# Reshaping a minibinder against an HD domain-containing protein

A loop tryptophan offers its broad aromatic face to the binder at this site on an HD domain-containing protein from Planctomycetia. The site also includes strands, a helix bearing a phenylalanine and a tyrosine, and the loop that follows that helix. Nothing here is measured in an assay: all structures and effects on binding are model predictions.

Target sequence: MYLTPDGLRTAVPAGPADVPLSQGDILDDCQLVFWADETSEIAEQDKPHSTLARVIILTQACDLANEKTSRAVVAVVHDAGELVRTGRVKEKFIRDNVRRGQVYGWYFLPAHDSCPSFPESLVDLRDLHTIPLALLRGLKARGKHVCRLVTPYREHLAQHFSTTYSRIGLPEPYGTLD

Starting minibinder, 74 residues: MSVEEKLLASLREFERTGDERSYRRQMRQLEREFREEIKRLAQEGNFSAVYALVRVMVDVRREFHRLRARRRRQ

In silico complex, binder last:
Amino acid sequence: MYLTPDGLRTAVPAGPADVPLSQGDILDDCQLVFWADETSEIAEQDKPHSTLARVIILTQACDLANEKTSRAVVAVVHDAGELVRTGRVKEKFIRDNVRRGQVYGWYFLPAHDSCPSFPESLVDLRDLHTIPLALLRGLKARGKHVCRLVTPYREHLAQHFSTTYSRIGLPEPYGTLD
Amino acid sequence: MSVEEKLLASLREFERTGDERSYRRQMRQLEREFREEIKRLAQEGNFSAVYALVRVMVDVRREFHRLRARRRRQ
């Protein structure tokens, strides 16, 4: 259910293919290749993992004067209902704490019922990846962009992200890598 | 040395030595500096620098796990 109290939209459809990627762009089917962290069993730590995920771009990687590599920081975006159904997060915790911005590491995105629609979602600010910008551009070119988070929610996300990392430091992902 | 440079230096030392215990100890020692630098940058409104520092941390952590896995296979 859409929960924006005053009907404000948190996102707009992604623009035409020739509009540059920016902070707040949400893309589907991003291939993540990563290694388990130290909280995983040692056998899992010794091998790569790969999955497809919905991601949100946190940085404006293209604005950096680093011509040798161009990588963006992304966070995984989860369907909130799926997290509840699988027991990873309780519905009451989302309703009472995460939606109010009181939980470091999670950022709530209300459901969006226009084109394209997407469900209530949680941005997992502890599940970060660096992705080549060329890969993200390829996703947009193939029609995998979902939407773009708008002002002021984009700024709220940046503030919540910074608070999260100033409080918890060098976090490990939640147990999403089991 | 900046927090960014210390993160990279710790990774390079692990690449040379394979000393996982030393690397993890250095990361724990860096935790306060990392948190304080994020806070300072955010208070200045410099979110581009916040994301850049976090990018380095993510890249360093990923590369550490990759290098460790390769060493254990040898």

The binder's second helix lies against target Tyr165 and Ser166, while its third runs from target Phe161 past Thr130 to the tryptophan, Trp35. Every substitution is in the binder. Each design is made from, and compared with, the current lead, which at first is the starting sequence.

## 1. Val54Tyr

Binder Val54, in the third helix, rests against target Phe161. With tyrosine here, the design scores far below the starting sequence. No reliable complex is predicted, possibly because a large ring cannot fit the space that valine occupies.

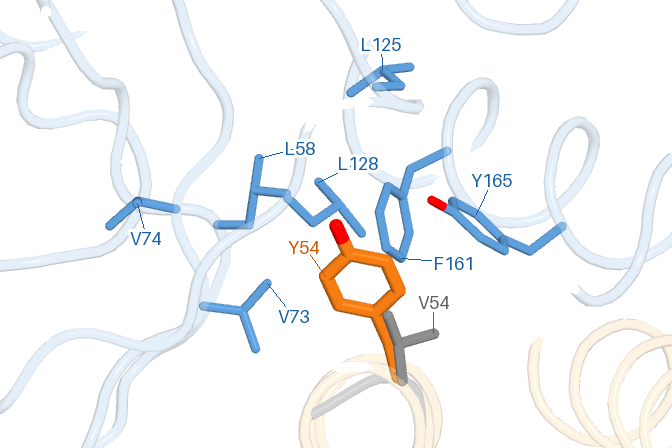
Val54Tyr overlaid on the earlier pose near target Leu128, Phe161 and Tyr165, with the old side chain gray, the new one orange and target residues blue. Dashes in these pictures mark polar contacts in a single prediction; some don't hold up in repeat predictions, and the text doesn't count them.

## 2. Arg35Phe

In the second helix, binder Arg35 lies along target Ser166, Ile168 and Gly169. Computed binding goes down sharply with phenylalanine, and the binder's placement becomes uncertain. A flexible chain with a polar tip may suit the end of this target helix better than a rigid ring does.

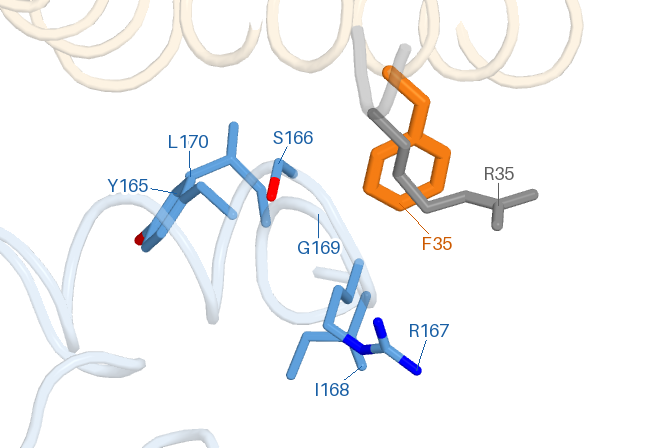
Arg35Phe beside target Ser166, Ile168 and Gly169.

## 3. Arg55Glu + Arg62Leu + Arg68Lys

Binder Arg55 touches target Arg71, Val73 and Thr130. Binder Arg62 hydrogen-bonds to target Thr130 near the like charge of Arg71, and binder Arg68 hydrogen-bonds to target Gln45. The combination underperforms in silico.

Glu55 forms a salt bridge with target Arg71 and still touches Thr130, but Leu62 only grazes target Val33 and Trp35, and Lys68 has no lasting partner. Binder Phe47 also loses its packing against target Ala158. The new charge pair may not repay the lost hydrogen bonds and packing.

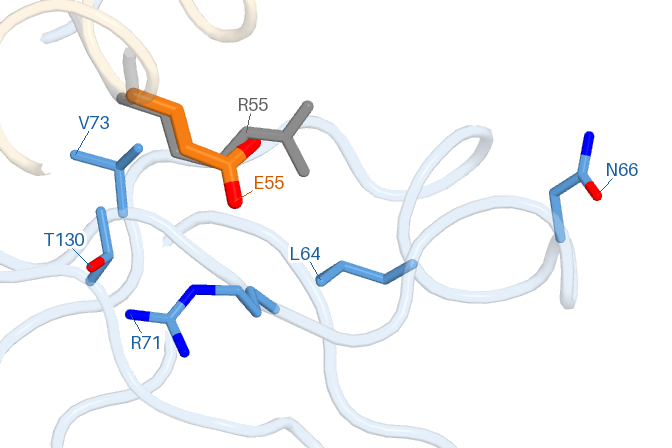
Arg55Glu with target Arg71, Val73 and Thr130.

## 4. Arg24Trp + Val54Leu + Arg68Met

Binder Arg24 forms a salt bridge with target Glu38, while binder Val54 and Arg68 meet target Phe161 and Gln45, respectively. This design comes out far behind in the prediction, with no dependable bound arrangement. Losing polar partners or crowding position 54 could each be responsible. The starting sequence remains the current lead.

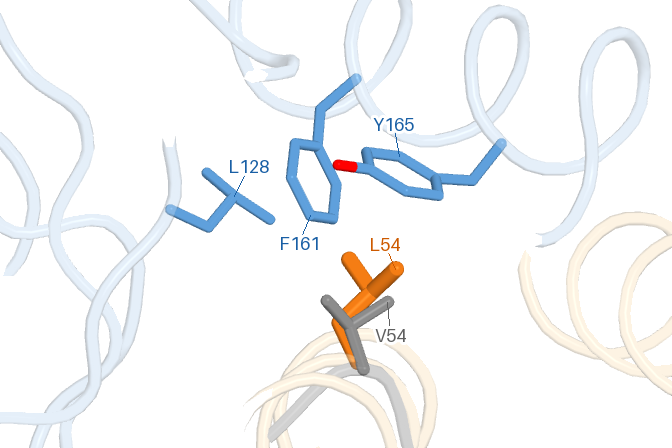
Val54Leu overlaid on the earlier pose, near target Leu128, Phe161 and Tyr165.

## 5. His65Arg

Binder His65, late in the third helix, sits against target Trp35. Arginine makes a better predicted binder, and this design becomes the current lead.

Arg65 keeps the tryptophan contact, reaches target Asp37 and forms a salt bridge with target Glu38. A long, positive side chain plausibly suits this acidic loop. Elsewhere, binder Tyr51 gains a hydrogen bond to target Gln23, and binder Arg62 gains one to the backbone of target Val33.

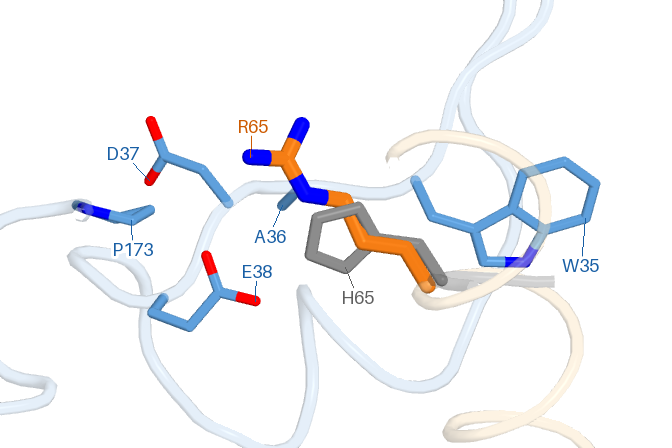
His65Arg beside target Trp35, Asp37 and Glu38.

## 6. Phe47Val

In the current lead, binder Phe47, early in the third helix, only brushes target Gln60, Ala158 and Ser162. Valine sends computed binding steeply down and leaves no trustworthy complex. Such light contacts do not explain so large a loss.

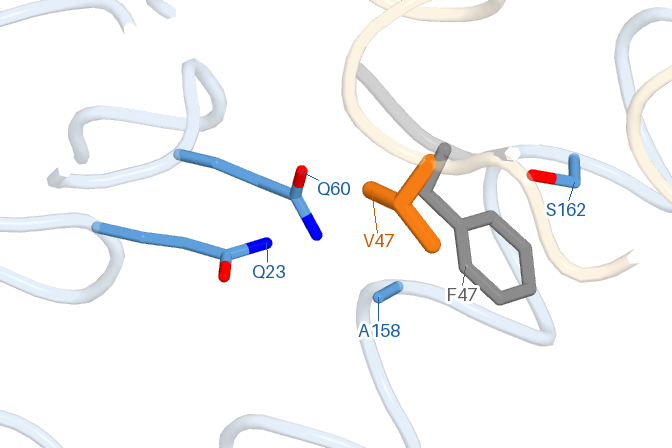
Phe47Val overlaid on the earlier pose, near target Gln60, Ala158 and Ser162.

## 7. Glu31Arg

Binder Glu31, in the second helix, leans on target Pro171. The arginine design scores far below the current lead.

Arg31 finds no stable contact, and the backbone of binder Ser48 loses its hydrogen bond to target Gln60. Binder Arg24 does gain a salt bridge with target Glu38, and binder Val50 gains contact with target Ser162. Arginine may be too long, or unsuitably charged, to settle against this loop.

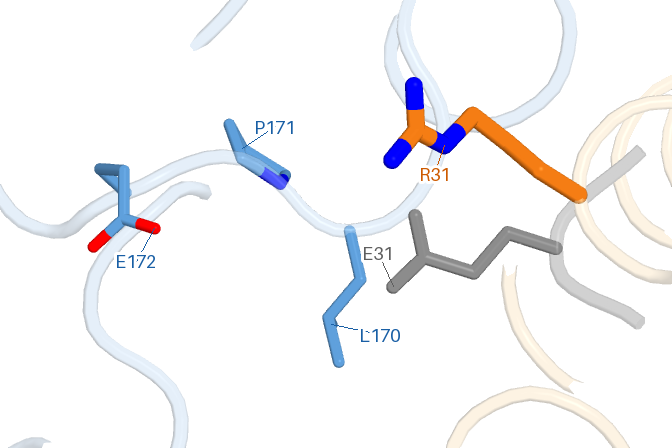
Glu31Arg with target Leu170, Pro171 and Glu172.

## 8. Arg21Gln + Arg35Tyr + Ile38Ala

Along the second helix, binder Arg21 grazes target Asp178, binder Arg35 lies on target Ser166, Ile168 and Gly169, and binder Ile38 covers target Tyr165 and Ser166. The result is a much poorer predicted binder that cannot be placed with confidence. A ring at position 35 is suspect, as in design 2, though shrinking Ile38 could also cost packing.

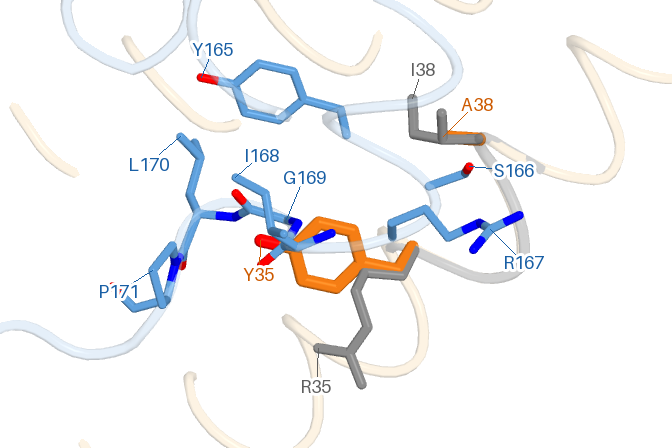
Arg35Tyr and Ile38Ala overlaid on the earlier pose, along target Tyr165 through Pro171.

## 9. Glu31Asn

Binder Glu31, still against target Pro171, now changes to a shorter, neutral amide. The design comes out ahead in the prediction and becomes the current lead, carrying Glu31Asn + His65Arg.

Asn31 hydrogen-bonds to the backbone of target Leu170, suggesting that its reach suits the loop better than that of glutamate or arginine. Binder Leu7 and Phe34 gain contact with that leucine as binder Arg61 loses it, and binder Met57 settles against target Tyr165.

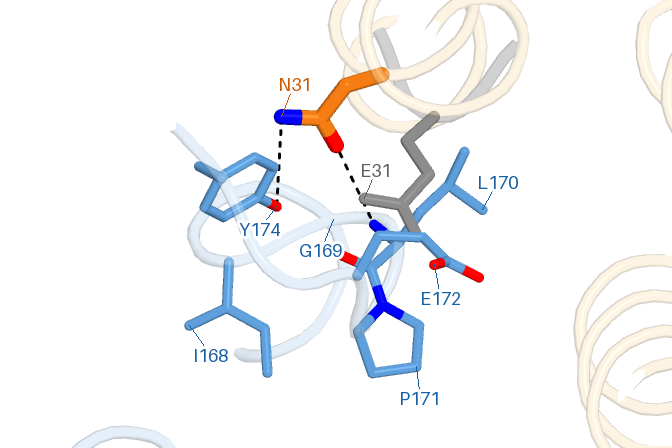
Glu31Asn beside target Gly169, Leu170 and Pro171.

## 10. Tyr51Ala

Binder Tyr51, in the third helix, hydrogen-bonds to target Gln23 and nestles against target Leu58, Gln60 and Phe161. Cutting it back to alanine underperforms heavily in silico. No convincing complex emerges, which suggests that the current lead depends on the ring's packing or its hydrogen bond.

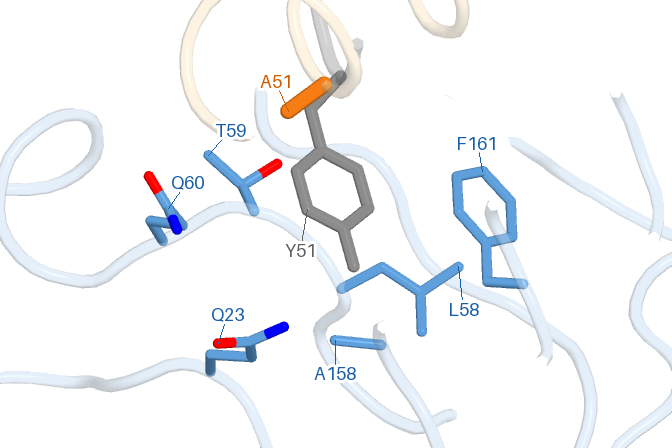
Tyr51Ala overlaid on the earlier pose, near target Gln23, Leu58, Gln60 and Phe161.

## 11. Tyr23Phe

Binder Tyr23, in the second helix, has no persistent target contact. Removing its hydroxyl leaves computed binding about level. Phe23 likewise finds no partner, consistent with the unchanged result, and the current lead keeps tyrosine.

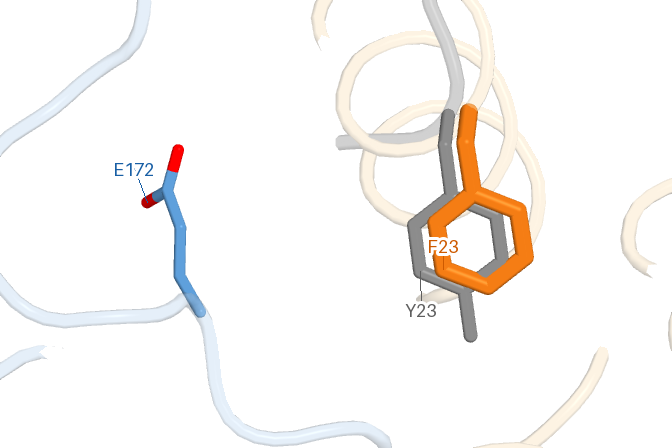
Tyr23Phe with target Glu172.

## 12. Arg66Tyr

Binder Arg66, in the third helix, rests on target Trp35. The tyrosine design scores roughly even with the current lead and is not carried forward. Tyr66 touches the same tryptophan, which seems to accept either side chain.

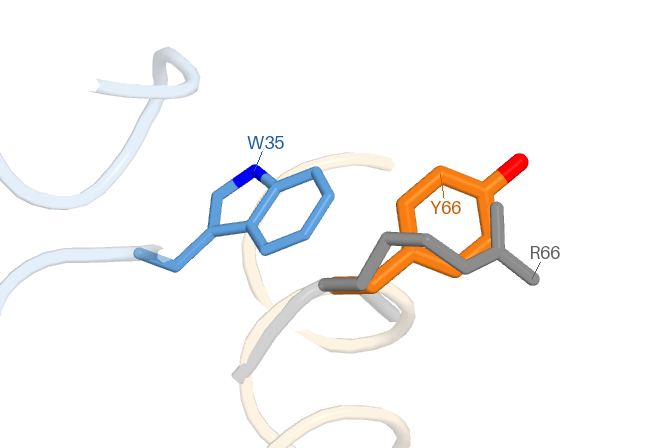
Arg66Tyr beside target Trp35.

## 13. Tyr23Phe + Ala42Gly + Tyr51Ala

Binder Tyr23 has no regular partner, and binder Ala42, also in the second helix, skims target Ser162. Binder Tyr51 engages target Gln23, Leu58, Gln60 and Phe161. Together the substitutions outperform the current lead in silico, and all three are carried forward.

Phe23 now meets target Tyr174. Gly42 lightly touches target Gln159 and Ser162, while Ala51 grazes target Leu58, Thr59, Val73 and Phe161. Binder Phe47 gains packing against target Gln60 and Gln159, as does binder Asn31 against target Leu170, although binder Ser48 loses its backbone hydrogen bond to target Gln60.

Alone, Tyr51Ala is very costly and Tyr23Phe is neutral, so context matters. Smaller residues at 42 and 51 may together let the helices reseat, but Ala42Gly is not tested alone and no single substitution can take the credit.

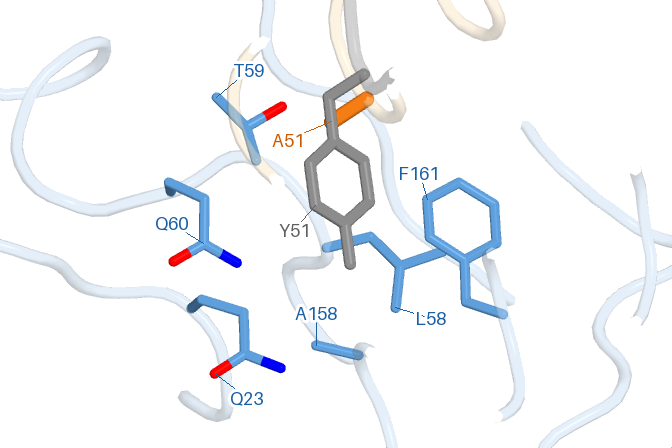
Tyr51Ala with target Leu58, Thr59, Gln60 and Phe161.

## 14. Arg28Asn + Asn31Ala + Asp59Gly

Binder Arg28 touches target Leu177 and forms a salt bridge with target Asp178. Binder Asn31 and Asp59 hydrogen-bond to the target's Leu170 backbone and Thr130, respectively. Computed binding goes down a long way, and the bound position is unresolved. The loss of these polar side chains is a likely cause, and glycine may also loosen the third helix, but the effects cannot be separated.

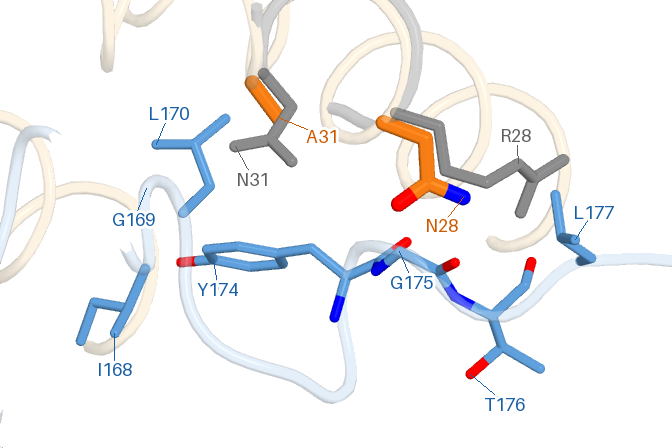
Arg28Asn and Asn31Ala overlaid on the earlier pose, near target Leu170, Tyr174 and Leu177.

## 15. Arg62His

Binder Arg62 hydrogen-bonds to the backbone of target Val33, lies against target Trp35 and sits near the positive target Arg71. Histidine makes an about equal predicted binder, so arginine stays.

His62 only brushes target Val33, Phe34 and Trp35, while binder Ala69 gains contact with that tryptophan. Relief of charge repulsion may offset the lost hydrogen bond.

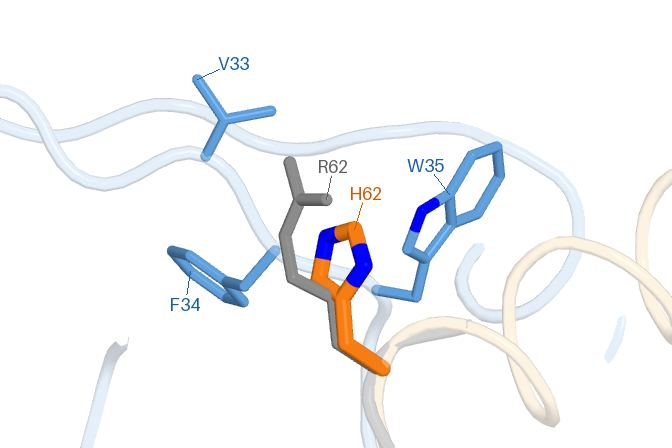
Arg62His beside target Val33, Phe34 and Trp35.

## 16. Arg28Tyr

Binder Arg28, in the second helix, pairs with target Asp178 and leans on target Leu177. Tyrosine comes out about level in the prediction and is not adopted.

Tyr28 loses the salt bridge and merely skims the leucine, while binder Arg55 gains contact with target Arg71. This salt bridge appears dispensable, so its loss alone is unlikely to explain design 14.

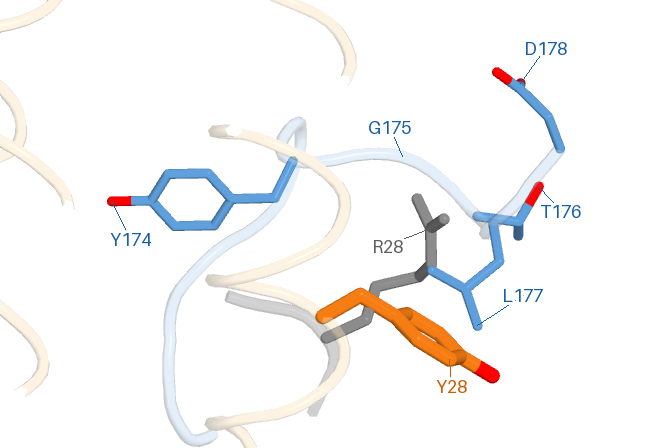
Arg28Tyr with target Tyr174, Leu177 and Asp178.

## 17. Asn31Val + Arg35Tyr + Arg72Phe

Binder Asn31 hydrogen-bonds to the backbone of target Leu170, and binder Arg35 lines target Ser166, Ile168 and Gly169. Binder Arg72 makes a hydrogen bond to target Gln45 and a salt bridge with target Asp46. The design scores far below the current lead, with no credible complex.

Valine and phenylalanine side chains cannot make those polar bonds, and position 35 again carries a ring. Any of these could contribute.

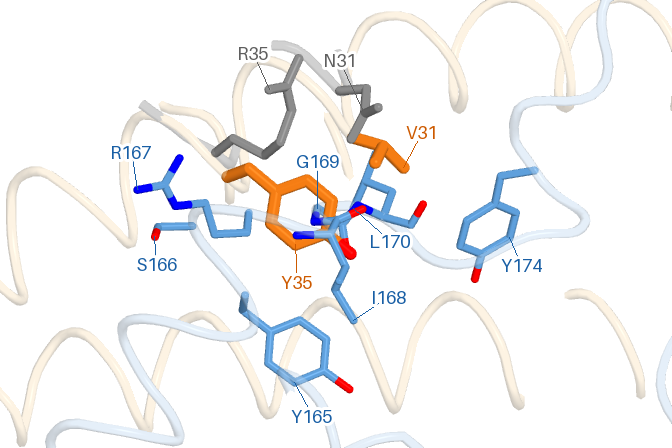
Arg35Tyr and Asn31Val overlaid on the earlier pose, near target Ser166, Ile168, Gly169 and Leu170.

## The final design

Design 13 is the best overall, carrying Tyr23Phe + Glu31Asn + Ala42Gly + Tyr51Ala + His65Arg. It is a far better predicted binder than the starting sequence, and its interface is modelled with confidence.

Final sequence: MSVEEKLLASLREFERTGDERSFRRQMRQLNREFREEIKRLGQEGNFSAVAALVRVMVDVRREFRRLRARRRRQ

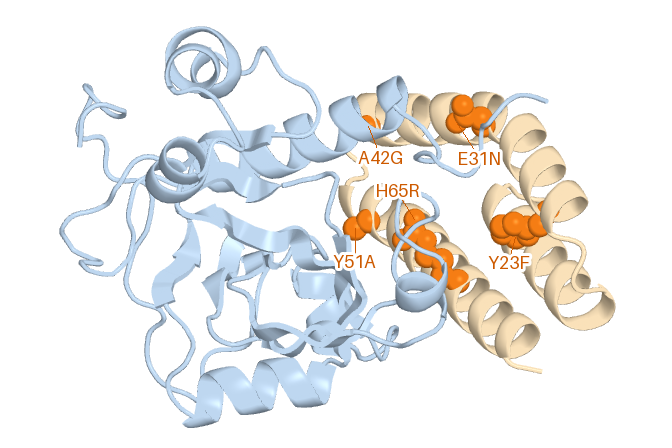
The whole final complex, with the target pale blue, the binder pale orange and the side chains that differ from the start as orange spheres.

## What this target wants from a binder

The predictions favor a hydrophobic center, with binder Phe34, Ile38, Val50, Val54 and Met57 covering the patch formed by target Phe161, Tyr165 and Leu170. They prefer compact valine to tyrosine at binder position 54, and phenylalanine to valine at 47. Beside this center, binder Val58 and Asp59 meet the target strand at Thr130, though neither is tested alone.

Around it, they favor polar side chains of suitable reach: asparagine at binder position 31 for the backbone of target Leu170, arginine at 35 along the end of the target helix, and arginine at 65 against target Trp35 and Asp37. In the final complex, the salt bridges to target Glu38 come from binder Arg24 and Arg68. Binder positions 28, 62 and 66 each tolerate the replacement tried there alone.

The predictions argue against arginine at 31, aromatic rings at 35, added bulk at 54 and removing several polar anchors at once. Alanine at 51 is favored only in the company of Phe23 and Gly42, so those three are best carried as a set.